The target was D-dopachrome decarboxylase from Mytilus, possibly a single domain of the protein, and the binder was a nanobody (VHH).

Target sequence: MPIVQVTTSLNKGLIPTDFAKKFSAFLAETLDKPIEKITLVITCDALVCNAGDESPFMLISIISIARFNEKDNPGYTDKITTFVKEETKLPGNKVQIVYTDLQPHMAGKGK

Starting nanobody sequence: QVQLQESGGGVVGPGGSLRLACAFSGRISIVLSLAWFRQTPGEERDFVAAISRYRPKTSYGDFVEGRFTITRDNAKNTVNLQMNFLKPEDTADYYCAASTRVGLRSPYDYWGQGTQVTVSS

The site was a largely helical surface, with target Phe26 and Phe83 set among charged residues: Asp18, Lys22, Glu29, Asp32, Lys79, Glu86 and Glu87. Numbering runs sequentially along each chain and follows no antibody scheme. All structures and binding effects described here are model predictions, not experimental findings. Each design was made from, and compared with, the incumbent, meaning the best design up to that point.

## Design 1

Val31→Ile (CDR1) and Tyr54→Met (CDR2) improved the modelled interface, and this design became the incumbent. Position 31 made no steady contact in either form. Met54 kept tyrosine's packing against target Phe26 and Glu29 and its backbone hydrogen bond to Lys79, but no longer packed against that lysine. Binder Arg55 gained a salt bridge and a hydrogen bond to target Glu29, perhaps because its neighbour was now slimmer.

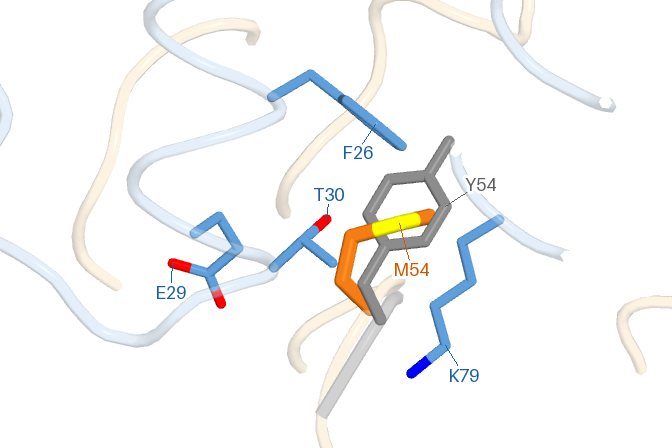
Tyr54→Met beside target Phe26, Glu29 and Lys79, with the old side chain gray, the new one orange and target residues blue. Only one of the repeated predictions is pictured each time, with dashes for its possible hydrogen bonds; some don't hold up in repeat predictions, and the text doesn't count them.

## Design 2

Met54→Phe and Thr58→Lys, both in CDR2, were predicted to weaken binding. Phe54 still lay against target Phe26 but lost Glu29, as did binder Arg55. Binder Val102 picked up target Ala28, and position 58 remained without steady contact. A ring at 54 may have hindered the arginine's approach.

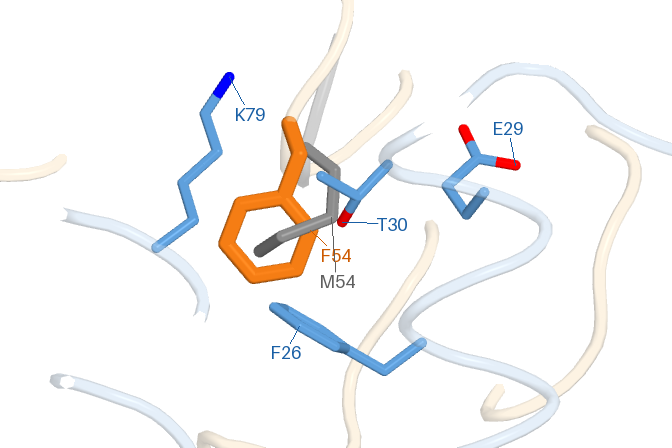
Met54→Phe near target Phe26, Glu29 and Lys79.

## Design 3

With Arg27→Val (CDR1) and Ser52→Asn (CDR2), the modelled interface deteriorated sharply, and no reliable pose emerged. Arg27 had formed salt bridges with target Asp18 and Glu87, which valine cannot do, while Ser52 had hydrogen-bonded to target Glu29. Either substitution could have been responsible.

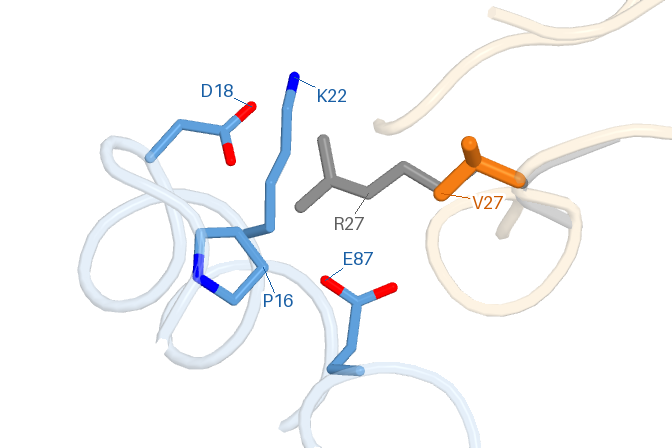
Arg27→Val, overlaid on the earlier pose, near target Asp18 and Glu87.

## Design 4

Arg27→Thr, Ile30→Val, Ser52→Leu and Gly103→Leu, spanning all three CDRs, greatly underperformed in silico. The binder could not be placed with confidence. The substitutions removed the charge at 27 and the hydroxyl at 52, shortened the side chain resting on target Lys22, and added bulk where Gly103 had grazed target Glu29.

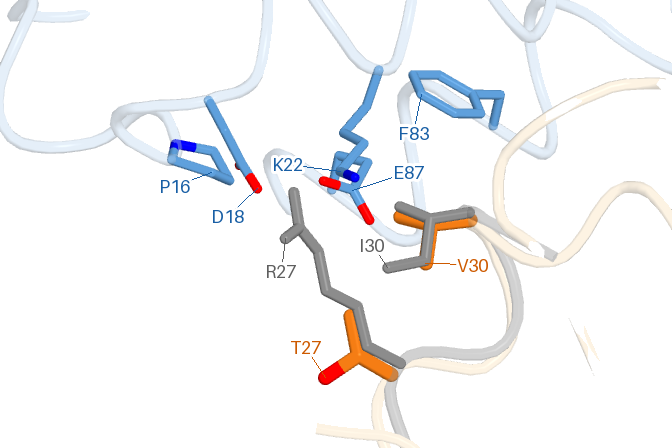
Arg27→Thr and Ile30→Val, overlaid on the earlier pose, near target Asp18, Lys22 and Glu87.

## Design 5

Gly103→Arg in CDR3 was expected to hurt severely. Although the glycine had only brushed target Glu29, replacing it was enough to leave the pose uncertain. Arginine might seem suited to an acidic neighbourhood, but the loop may have needed glycine's small size or backbone freedom.

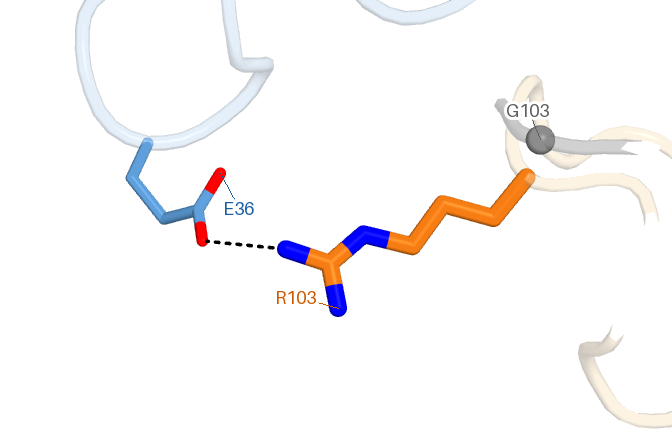
Gly103→Arg near target Glu36.

## Design 6

Ile30→His, Ser52→Arg, Arg55→Lys and Thr100→Tyr were predicted to weaken binding greatly, and gave no dependable complex. Binder Ile30 and Thr100 had held target Lys22 by packing and hydrogen bonding, respectively, while Ser52 and Arg55 had engaged target Glu29. Lysine kept the charge at 55 but lacks arginine's broad hydrogen-bonding group. The individual effects could not be separated.

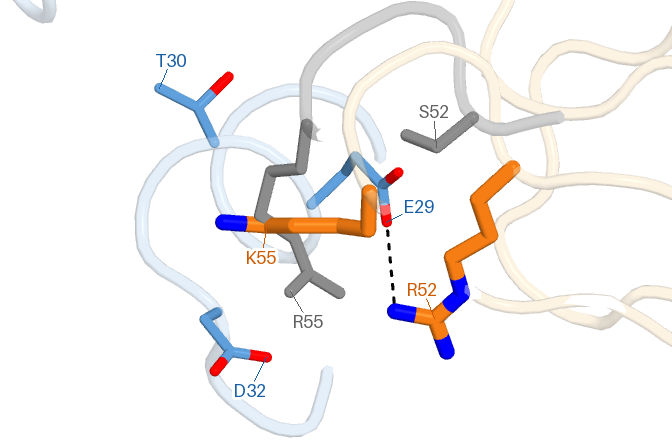
Arg55→Lys and Ser52→Arg near target Glu29, Thr30 and Asp32.

## Design 7

Arg101→Glu in CDR3 outperformed the incumbent in silico and replaced it. Neither side chain touched the target steadily, so direct contacts did not explain the gain. A more favourable charge in the vicinity of target Lys22 was one possibility.

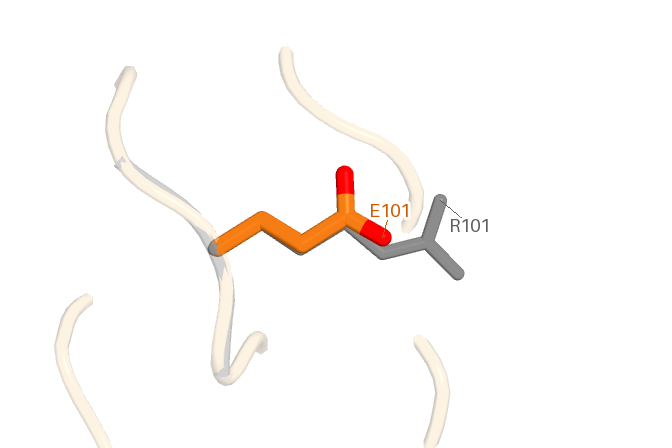
Arg101→Glu, with no target residue close enough to be drawn.

## Design 8

The modelled interface deteriorated with Ser29→Tyr in CDR1. Serine had nestled against target Phe83, Glu86 and Glu87, hydrogen-bonding to both glutamates. Tyrosine merely packed against target Thr82 and Glu86. Some packing was gained elsewhere, but binder Leu32 lost target Phe26, Met54 its bond to Lys79, and Arg55 its salt bridge to Glu29. The large ring probably shifted how the binder sat.

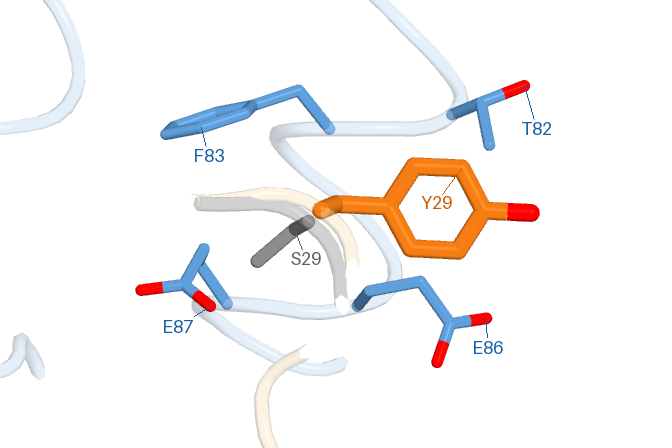
Ser29→Tyr near target Thr82, Phe83, Glu86 and Glu87.

## Design 9

Gly26→His and Arg27→Asp, both in CDR1, were expected to hurt considerably. No trustworthy pose was found. Gly26 had only skimmed target Glu86, whereas the charge reversal at 27 would set a carboxylate against target Asp18 and Glu87, making repulsion a plausible cause.

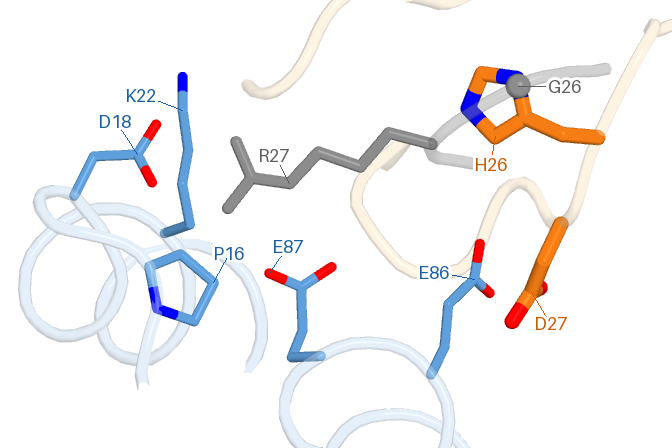
Arg27→Asp and Gly26→His, overlaid on the earlier pose, near target Asp18, Glu86 and Glu87.

## Design 10

A large predicted weakening of binding followed Gly26→Arg and Ile28→Thr (CDR1) with Thr100→Ile and Val102→Ala (CDR3). The binder's placement became uncertain. Isoleucine could not keep Thr100's side-chain hydrogen bonding to target Lys22, and alanine offered less surface to target Ala25. The CDR1 substitutions may also have disturbed Ile28's backbone bond to target Glu86.

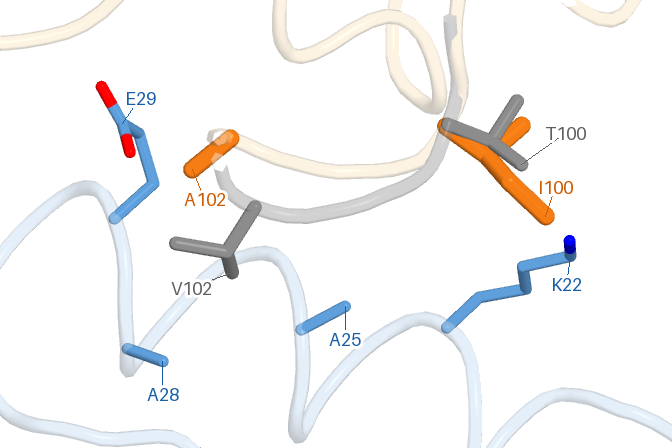
Val102→Ala and Thr100→Ile, overlaid on the earlier pose, near target Lys22 and Ala25.

## Design 11

Ser33→Phe (CDR1), Met54→Val and Lys57→Arg (CDR2), and Ser106→Gly (CDR3) were together predicted to strengthen binding, and all were carried forward. Positions 33 and 57, previously without steady contact, now converged on target Glu29, Phe33 by packing and Arg57 through a salt bridge. Val54 preserved methionine's contacts, and position 106 made no steady ones. Binder Leu32 let go of Glu29, while Arg55 reached target Thr30 and Val102 reached Ile35. Closer enclosure of Glu29 was a likely benefit, though no substitution was tested alone.

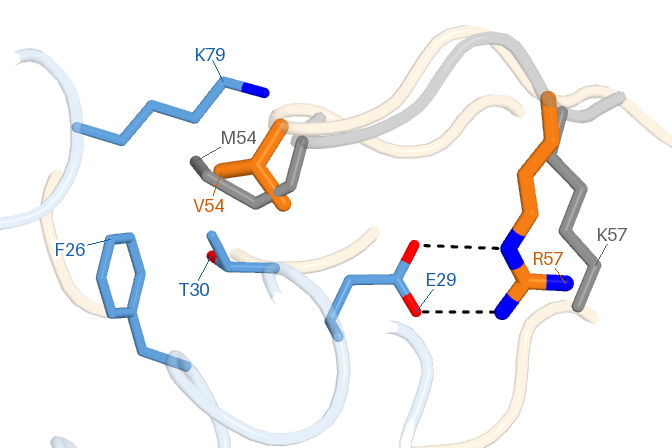
Met54→Val and Lys57→Arg near target Phe26, Glu29 and Lys79.

## Design 12

Leu32→Glu (CDR1) with Arg55→Leu (CDR2) underperformed badly in silico, yielding no credible pose. The first put a charge where leucine had covered the nonpolar target residues Ala25 and Phe26. The second removed the charge that had paired with target Glu29 and Asp32. Both were plausible chemical mismatches.

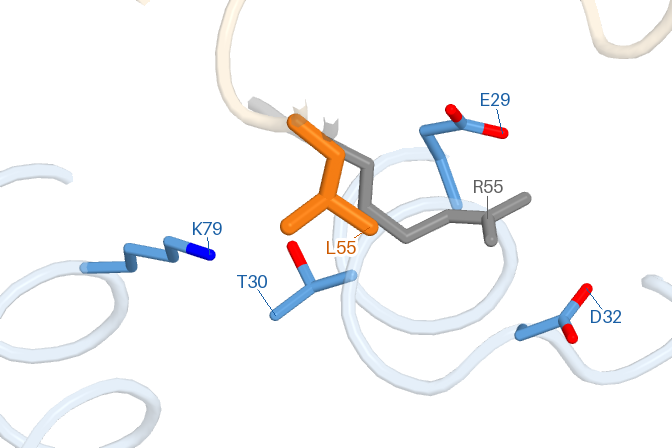
Arg55→Leu, overlaid on the earlier pose, near target Glu29, Thr30 and Asp32.

## Design 13

Ile30→Tyr in CDR1 caused a steep deterioration of the modelled interface. Tyrosine kept the packing on target Lys22, extended it to Asp18, Phe83 and Glu87, and hydrogen-bonded to both acids. Binder Ser29 lost its backbone bond to target Glu86, and Arg55 its packing on Thr30. These losses hardly explained so large a decline, though the ring may have crowded the acids that binder Arg27 engaged.

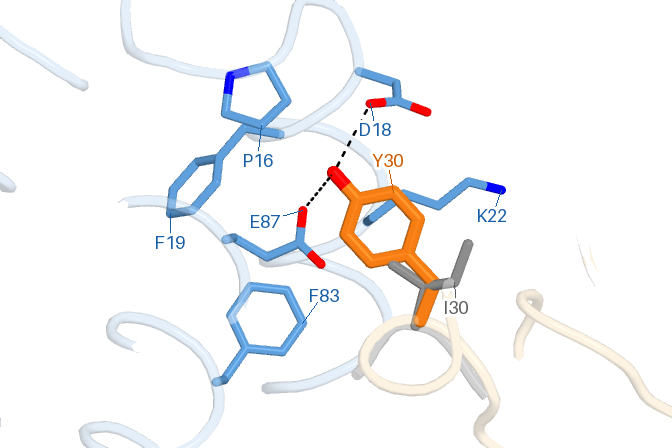
Ile30→Tyr among target Asp18, Lys22, Phe83 and Glu87.

## Design 14

Arg27→Lys and Phe33→Ile, both in CDR1, were expected to hurt greatly. Lysine retained the salt bridges to target Asp18 and Glu87, but isoleucine made only glancing contact with Glu29. Binder Thr100 gained packing on target Lys22, Val102 moved from Ile35 to Glu29, and Arg55 lost Thr30. Poorer cover of Glu29 or less effective pairing by lysine could have contributed.

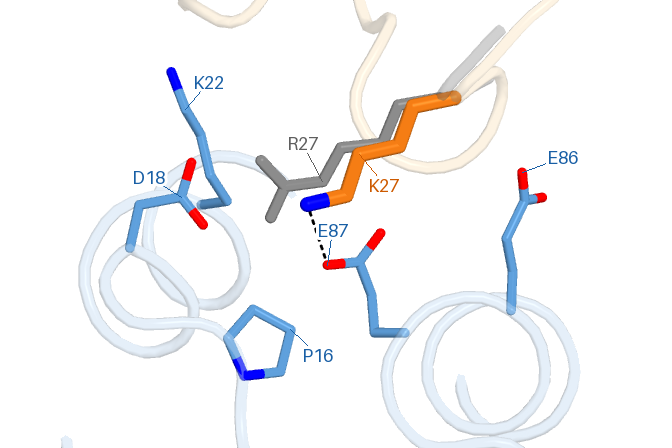
Arg27→Lys near target Asp18 and Glu87.

## Design 15

Arg27→Lys, Ile28→Leu and Ser29→Gly (CDR1), combined with Glu101→Leu (CDR3), fell far short of the incumbent in silico. The pose was unresolved. Glycine removed the serine side chain that had fitted against target Phe83 and Glu87, and may have loosened the loop. In the incumbent, Glu101 had by now formed a salt bridge with target Lys22, which leucine could not maintain.

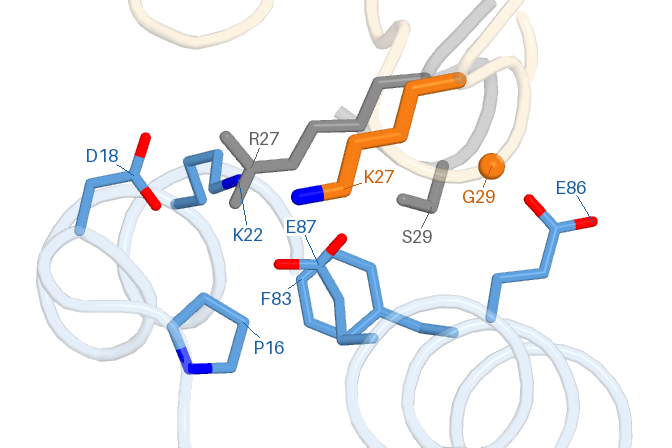
Ser29→Gly and Arg27→Lys near target Asp18, Phe83, Glu86 and Glu87.

## Design 16

Phe33→His (CDR1) and Val54→Phe (CDR2) were predicted to weaken binding. His33 still packed against target Glu29, and binder Leu32 regained that contact. Phe54 traded packing on Glu29 for Lys79, while binder Arg55 lost its hold on target Glu29 and Thr30. As in design 2, a ring at 54 coincided with the arginine's disengagement from Glu29.

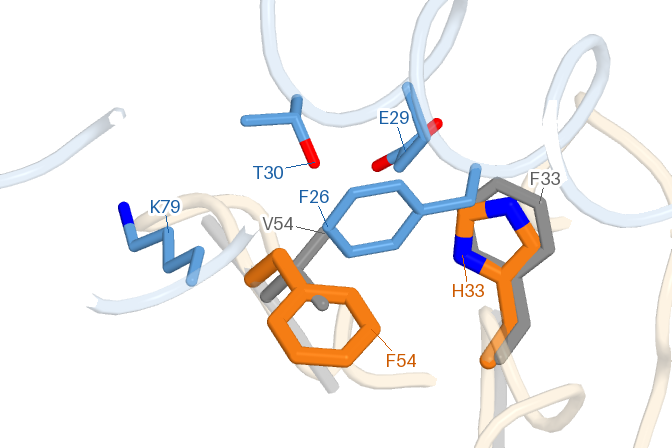
Val54→Phe and Phe33→His near target Phe26, Glu29 and Lys79.

## Design 17

The modelled interface deteriorated drastically with Arg27→His (CDR1) and Ser52→Tyr, Val54→Tyr and Arg55→Asn (CDR2). No convincing pose remained. Both arginines had paired with target acids, and the tyrosines added bulk beside target Glu29, so lost charge and crowding were both possible causes.

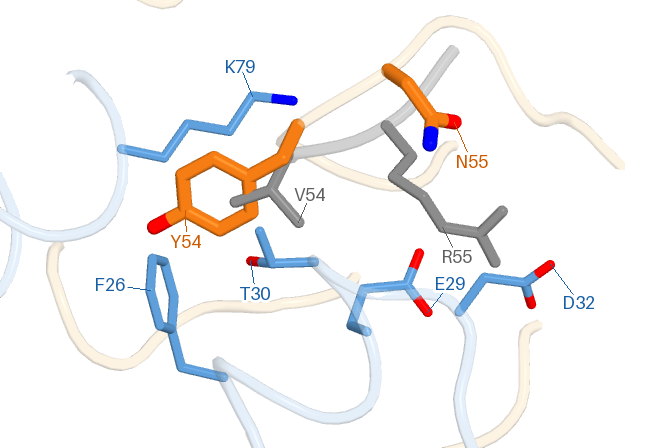
Arg55→Asn and Val54→Tyr, overlaid on the earlier pose, near target Phe26, Glu29 and Asp32.

## Final design

Design 11 was the best overall. It carried Val31→Ile, Ser33→Phe, Tyr54→Val, Lys57→Arg, Arg101→Glu and Ser106→Gly, had a confidently predicted interface, and far outperformed the starting nanobody in silico.

Final sequence: QVQLQESGGGVVGPGGSLRLACAFSGRISIILFLAWFRQTPGEERDFVAAISRVRPRTSYGDFVEGRFTITRDNAKNTVNLQMNFLKPEDTADYYCAASTEVGLRGPYDYWGQGTQVTVSS

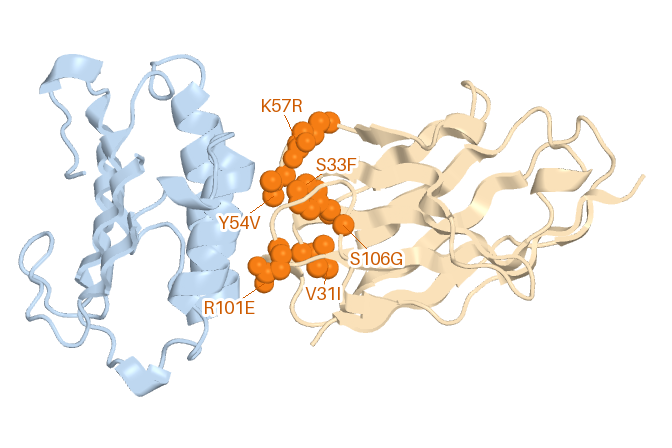
The final complex, with the target pale blue, the binder pale orange and side chains that differ from the start as orange spheres.

## What the predictions favoured

The predictions favoured arginines facing the target's acidic patches: binder Arg27 against Asp18 and Glu87, and Arg55 and Arg57 against Glu29, with Arg55 also reaching Asp32. Target Glu29 was further surrounded by binder Ser52 and Phe33. Every design that replaced Arg27, Ser52 or Arg55 fared much worse, although each also carried other substitutions.

Compact nonpolar side chains suited the rest of that helix, with binder Leu32 on target Ala25 and Phe26, and valine or methionine at 54 on Phe26 and Glu29. Binder Val102 rested on target Ile35. Target Lys22 was met by packing from Ile30, a hydrogen bond from Thr100 and an acid at 101, while the small, polar Ser29 fitted against target Phe83, Glu86 and Glu87.

The clearest things to avoid, each tested alone, were tyrosine at binder position 29 or 30 and arginine in place of Gly103. Aromatic rings at 54 also appeared unfavourable, on evidence from combined substitutions. Extra contacts were no guarantee of a better predicted interface.